The nanobody covered a surface made of the target's N-terminal stretch and parts of two helices with their neighboring loops, where exposed hydrophobic side chains lay among charged residues and backbone groups. The target was a DUF4160 domain-containing protein from Treponema.

Target sequence: MKLPKYYDFKVCGYYLYFTAKCIIEAFHVHASDSKLTEEGAAKFFVKENGGTEIQKKGVLSQKELKIIQKFIKENYKEMYKKWSALSDSGFFTGK

Starting nanobody: QVQLVESGGGLVQAGGSLRLSCAASGRTSSIVIVGWFRQAPGKEREIVGAIRWRRGGTYYADSVRGRVTISRDYAQNTVYLQMNSLKPEDTAVYYCAAIEVISKGTRDGGRYEEYWGQGTQVTVSS

Predicted starting complex, target first:
């Protein structure tokens, strides 16, 4: 079940969004275009300092992943507010 | 073990209002979110909005821009979608869905179940 996008715009060609797993997982970001499958999408867990751990690269290049990680680092507080509308789960702690 | 039944769909003129109901029954104690979704012919199913089961916090998609309200009747285990200022573009089958948490995980060990109603048709005439 795909839940809302964090933004209406793309970051390096990908929408950033979260899924129904928000009720069972820590704060996360998926990156996908409109046609990528769940397998092809990247997934990042977001830490309290805005740093990320890549759970899945999907089809994204290392350069694309780094661009998105920088975007998340700069914007994660706003993204967390949107996440918190539907989830009580907090930041990723590394475990 | 959760059943969802939508009702309240029908034909309405543009600018009109309609209230959809989603009655939940069975083992409802583990539900955490109820959402409303819609699917127009030839389009992918999209979220309309959602409500947290116990807290009542809500989310609404940009496409409905302040025209809808989701509420819950705690006594009847029913979630409502109030739709106002309806447009022909709102014509779709509307589904409610519930998410039950089975177990939580930190990375990828959690489990949840999705339950879907059969849908109710909303048709907005111009």
């Amino acid at each position: 079940m795909k839940l809302p996008k964090y933004y209406d715009f793309k970051v390096c060609g990908y929408y950033l969004y979260f899924t129904a797993k928000c009720i069972i997982e820590a704060f996360h970001v998926h990156a996908s275009d409109s046609k990528l499958t769940e397998e092809g999408a990247a997934k990042f867990f977001v830490k309290e300092n805005g740093g990320t751990e890549i759970q899945k690269k999907g089809v994204l290049s290392q350069k694309e992943l780094k661009i998105i990680q920088k975007f998340i680092k700069e914007n994660y507080k706003e993204m967390y507010k949107k996440w918190s509308a539907l989830s009580d789960s907090g930041f990723f702690t590394g475990k | 073990q959760v059943q969802l039944v939508e009702s309240g769909g029908g034909l309405v003129q543009a600018g009109g209002s309609l209230r959809l109901s989603c009655a939940a029954s069975g083992r409802t104690s583990s539900i955490v979110i109820v959402g409303w979704f819609r699917q127009a012919p030839g389009k992918e199913r999209e979220i309309v909005g959602a409500i947290r089961w116990r807290r009542g916090g809500t989310y609404y998609a940009d496409s409905v821009r302040g025209r809808v309200t989701i509420s819950r009747d705690y006594a009847q285990n029913t979630v409502y979608l109030q739709m106002n200022s309806l447009k022909p573009e709102d014509t779709a089958v509307y589904y409610c869905a519930a998410i039950e948490v089975i177990s939580k995980g930190t990375r990828d060990g959690g489990r949840y179940e999705e339950y879907w109603g059969q849908g109710t048709q909303v048709t907005v005439s111009s």

Residues are numbered sequentially along each chain, not by an antibody scheme. All structures and binding outcomes here are predictions, with no experimental affinity measurements behind them.

At the outset, the binder's CDR1 touched target I23 and L86, CDR2 met the segment from S84 to D88, and CDR3 lay across A20, K21, I23 and I24. Each variant was built on and compared with the best design so far, called the reference.

V32→G/Y59→V, in CDR1 and CDR2, was predicted to be beneficial. Glycine gave up most of the packing against target I23, while valine kept the tyrosine's contacts with target P4 and L86. Framework D62 also settled against target D8. Smaller side chains may have let the binder seat better, though neither mutation can be credited alone. This variant became the reference.

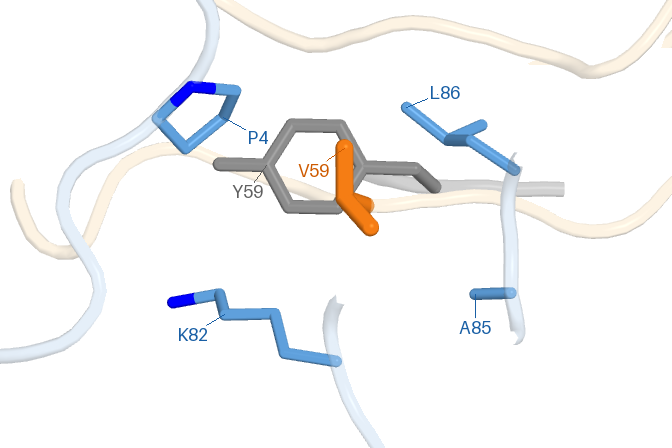
Y59→V near target P4, K82, A85 and L86, with the old side chain gray, the new one orange and target residues blue. These views use one predicted model apiece and draw its polar contacts as dashes; a bond that most other predictions lack is treated as absent in the text.

G105→E in CDR3 was computed to be neutral, and the reference stood. The hydrogen bond from this position to target I24 joined backbone to backbone, so glutamate could keep it. Binder D108 gained a salt bridge with target K21 and binder R107 lost its packing on target F45, with no evident net benefit.

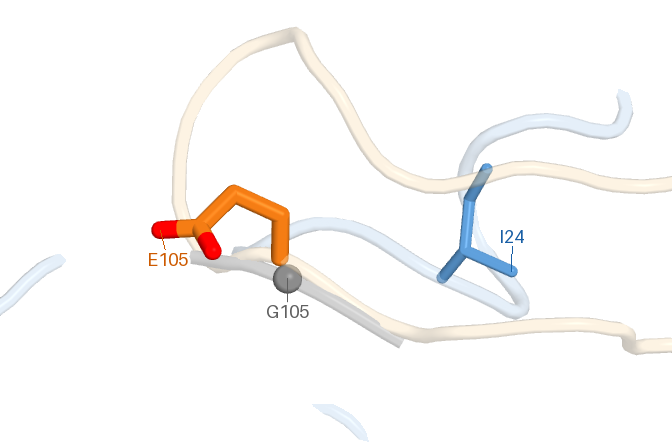
G105→E beside target I24.

With I33→T in CDR1, the nanobody was far less likely to bind, by the model. Isoleucine had packed against target L86, whereas the variant could not be placed reliably on the target. Threonine is shorter and more polar, so the result suggested a need for a substantial hydrophobic side chain here.

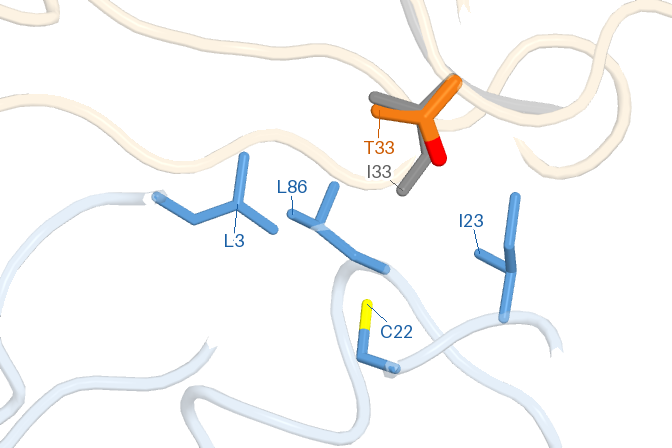
I33→T laid onto the earlier design's pose, with target L3, C22, I23 and L86.

The CDR2 mutation R52→W was predicted to be neutral and was not kept. Arginine had packed on target L86 and D88 and formed a salt bridge with the latter. Tryptophan instead spread across A85 through D88, while binder K104 picked up a salt bridge to D88, perhaps compensating for the lost one.

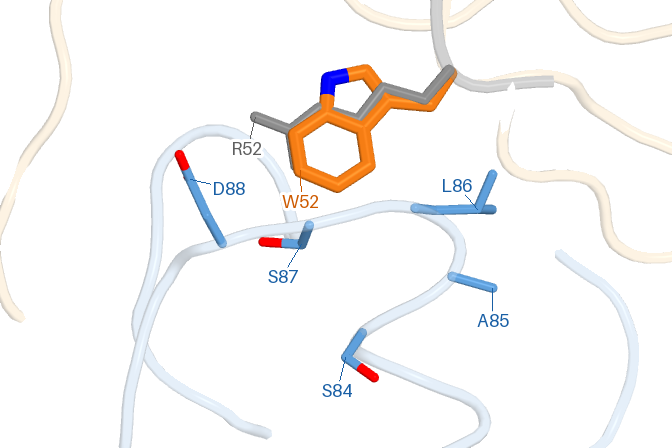
R52→W against target S84 through D88.

At the same position, R52→N was computed to be favorable. Asparagine surrendered the salt bridge but kept the packing on target L86 and hydrogen-bonded to its backbone. Nearby, binder R55 gained hydrogen bonds to the backbone of target S84 and A85 and packed on D88. A short amide apparently suited this exposed backbone and left room for R55. N52 entered the reference.

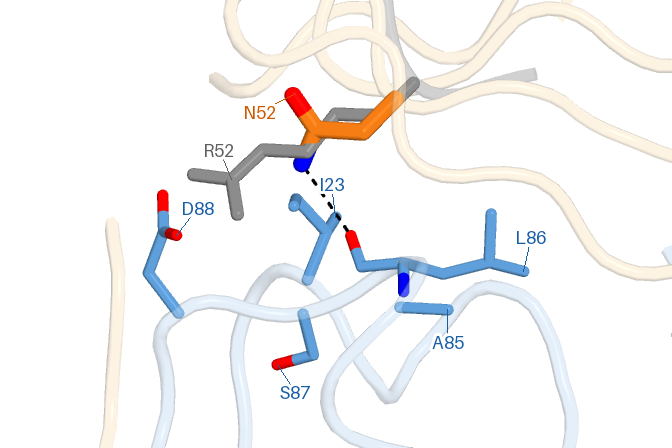
R52→N with target I23 and A85 through D88.

N52→M/S103→Q, in CDR2 and CDR3, made binding less likely, by the model. Methionine packed on target L86 and D88 but lost the hydrogen bond to L86, and binder R55 lost its bond to target A85. Position 103 only grazed target I24 before and after. The contacts pointed toward position 52, although the two effects were not separated.

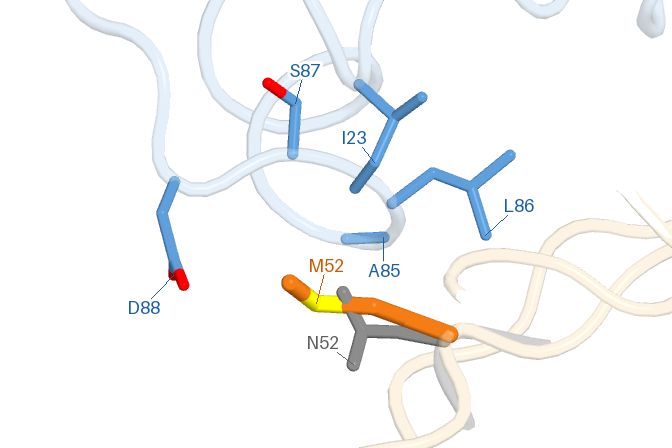
N52→M with target I23 and A85 through D88.

The pair N52→G/Y112→W was predicted to be deleterious. Glycine lost the bond to target L86 and hardly reached the surface, and binder R55 let go of the S84 and A85 backbone. In CDR3, tyrosine had packed on target K21 and I24, but tryptophan kept only I24. Either mutation could have contributed.

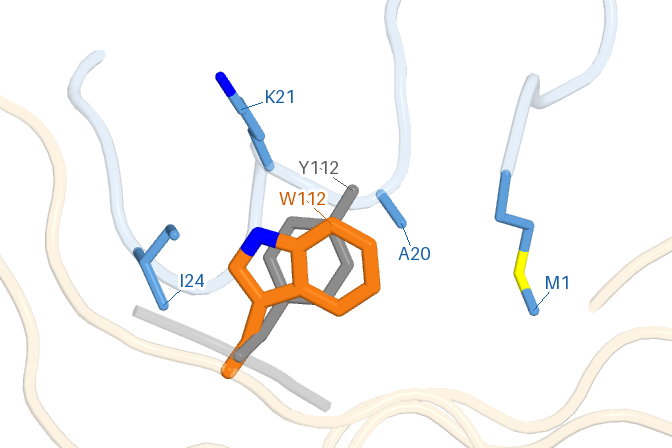
Y112→W near target M1, A20, K21 and I24.

G32→Y/R55→F was computed to be strongly unfavorable. Tyrosine added packing on target I23 and I24 and hydrogen bonds to the I23 backbone and to D88. Phenylalanine lay along target A85 through D88, but could not replace the arginine's salt bridge to D88 or its bonds to the backbone of S84, A85 and S87. Losing that polar network was a plausible cause, though bulk at position 32 may also have mattered.

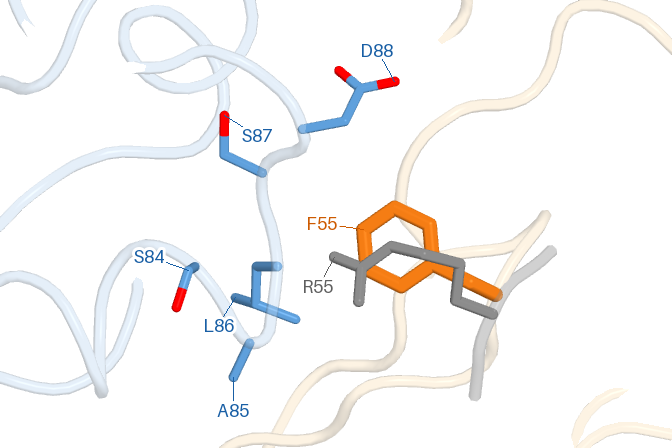
R55→F along target S84 through D88.

For I33→L, the prediction was neutral, leaving the reference unchanged. Isoleucine in this reference packed on target I23, while leucine reached L3, A20 and L86. Taken with the threonine result, this suggested that hydrophobic bulk mattered more here than exact shape.

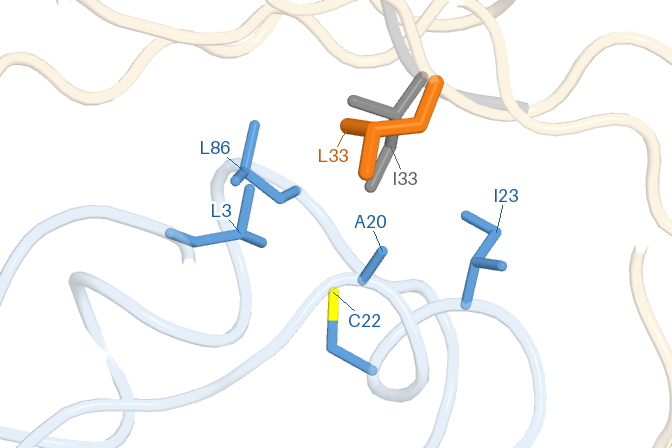
I33→L among target L3, A20, C22, I23 and L86.

N52→I was predicted to be strongly deleterious. Isoleucine still packed on target L86 but lost the hydrogen bond to its backbone, while binder A50 and V59 lost contact with target L86 and K82, respectively. This single mutation supported the value of the amide. Since arginine and tryptophan had been tolerated without that bond, isoleucine's branching close to the backbone may have added to the cost.

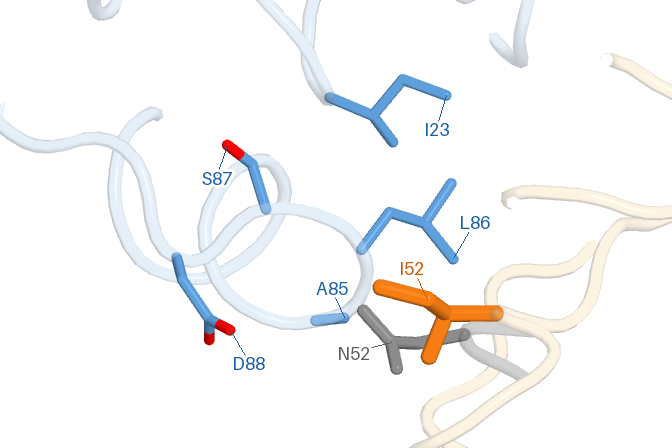
N52→I with target I23 and A85 through D88.

G57→Q in CDR2 left the nanobody less likely to bind, by the model. Glycine had lightly brushed target A85 and L86. Glutamine packed on A85, but binder V59 lost target K82, suggesting that the added side chain disturbed how the loop sat against the helix.

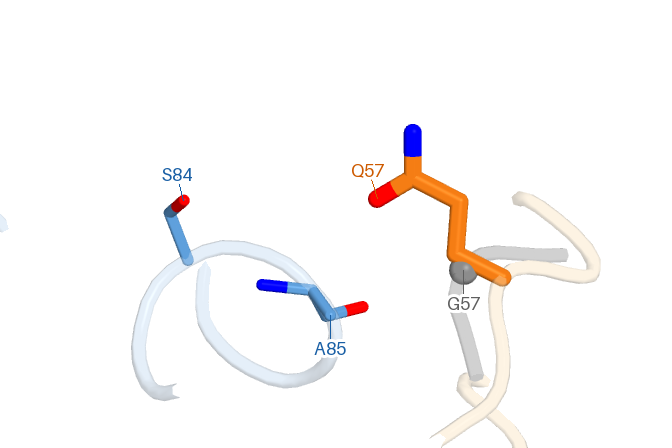
G57→Q beside target S84 and A85.

G57→I/K104→S was computed to be highly unfavorable. Isoleucine likewise packed on target A85, and V59 again lost K82. In CDR3, serine gave up the lysine's packing on target I24, as did nearby binder V101. The result fitted a preference for glycine at 57, but the CDR3 mutation may have shared the blame.

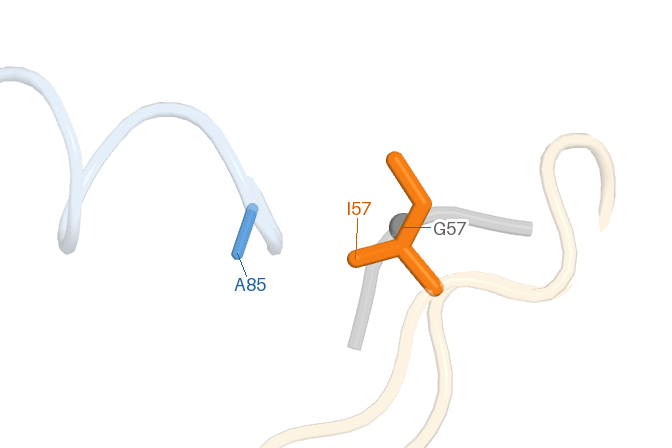
G57→I beside target A85.

G110→R/Y112→I, both in CDR3, made the nanobody more likely to bind, by the model. Where glycine had scarcely met target I24, arginine packed against it and hydrogen-bonded to its backbone. Isoleucine kept the tyrosine's contacts with target K21 and I24 and added A20. Binder K104 and G105 lost their hold on I24, so the loop seemed to have exchanged one grip for a better one. Both mutations passed into the reference, their separate contributions unknown.

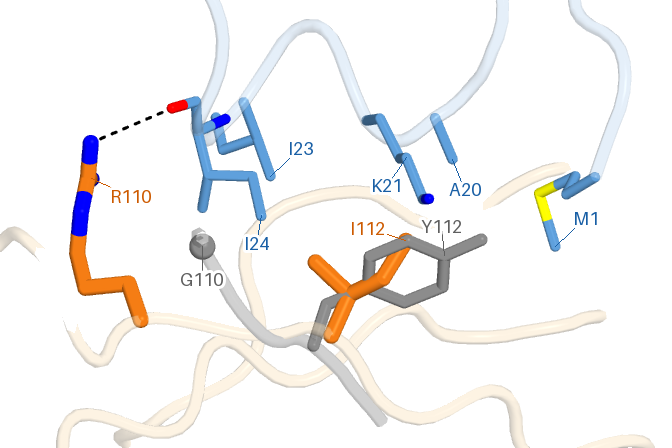
G110→R/Y112→I with target M1, A20, K21, I23 and I24.

The model predicted V59→W/V101→F to be severely deleterious. V59 had packed on target P4, K82 and L86, and V101 of CDR3 on target I23 and I24. With both enlarged, no dependable binding arrangement emerged. Crowding was a reasonable inference, but it could not be assigned to either site, especially as tyrosine had once fitted at 59.

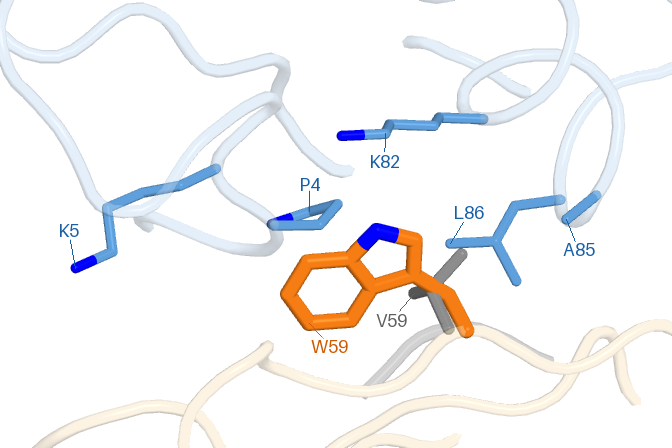
V59→W near target P4, K5, K82, A85 and L86.

I99→A in CDR3 was computed to be favorable. Isoleucine had packed on target M1 and A20, whereas alanine made only glancing contact with these and I23. Meanwhile, binder I33 gained target L3, and binder I112 shifted from target A20 to I23. Removing bulk may have let these neighbors fit better. The reference now carried A99.

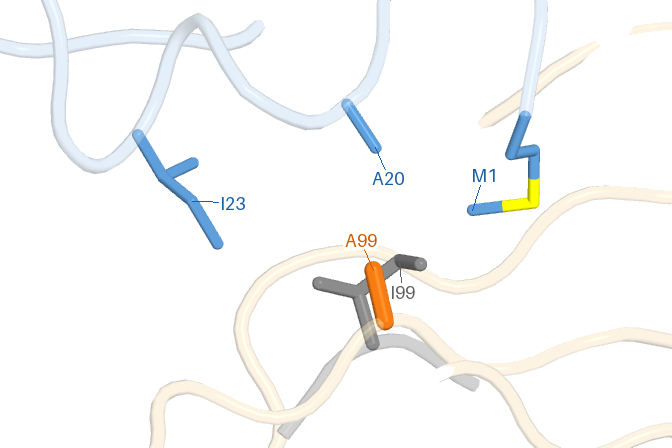
I99→A near target M1, A20 and I23.

After I112→W, binding was much less likely, by the model. Tryptophan retained the isoleucine's contacts with target K21, I23 and I24 and added A20, so the contacts did not explain the decline. The large ring may have fitted poorly, consistent with the earlier variant carrying W112.

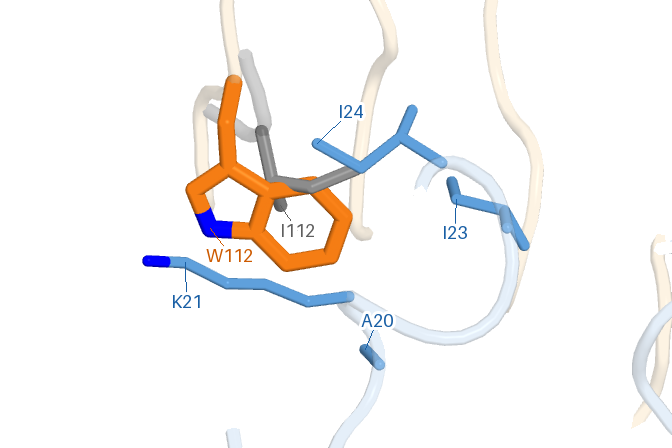
I112→W against target A20, K21, I23 and I24.

G32→D/R111→P was predicted to be markedly deleterious. Aspartate, like glycine, only skimmed target I23, while proline lost the arginine's faint contact with target I24. Binder I112 also came away from both residues. Proline may have distorted CDR3, or a charge may have been unwelcome beside I23; the pair could not distinguish these explanations.

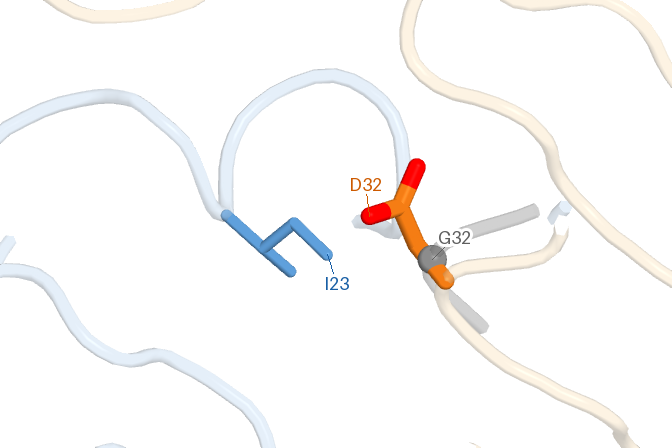
G32→D beside target I23.

The best design overall was the reference carrying V32→G/R52→N/Y59→V/I99→A/G110→R/Y112→I. By the model, it was far more likely to bind than the starting nanobody, and its interface was predicted with confidence.

Final nanobody: QVQLVESGGGLVQAGGSLRLSCAASGRTSSIGIVGWFRQAPGKEREIVGAINWRRGGTVYADSVRGRVTISRDYAQNTVYLQMNSLKPEDTAVYYCAAAEVISKGTRDGRRIEEYWGQGTQVTVSS

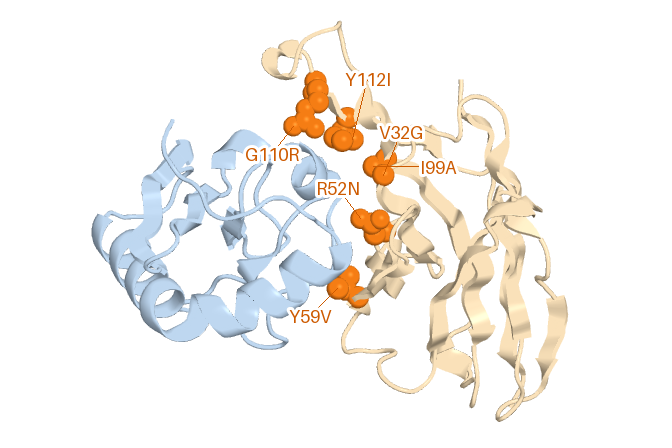
The final complex, with the target pale blue, the binder pale orange and side chains that differ from the start as orange spheres.

On this target, the predictions favored moderately sized hydrophobic side chains over the nonpolar surface: isoleucine or leucine at binder position 33, V59 against target P4, K82 and L86, and V101 and I112 against target I23 and I24. Exposed target backbone was best met with polar partners, namely binder N52 at L86, R55 at S84 and R110 at I24, with R55 also pairing with target D88. Binder F37 and E114 held target M1 throughout, but were never varied.

The predictions also favored small residues at binder positions 57 and 99, and the best design kept glycine at 32. They argued against threonine at 33, isoleucine at 52, glutamine at 57 and tryptophan at 112, and less directly against removing R55, enlarging 59 and 101 together, or placing proline at 111. Added contact alone was a poor guide, since several larger side chains touched more of the target without improving predicted binding.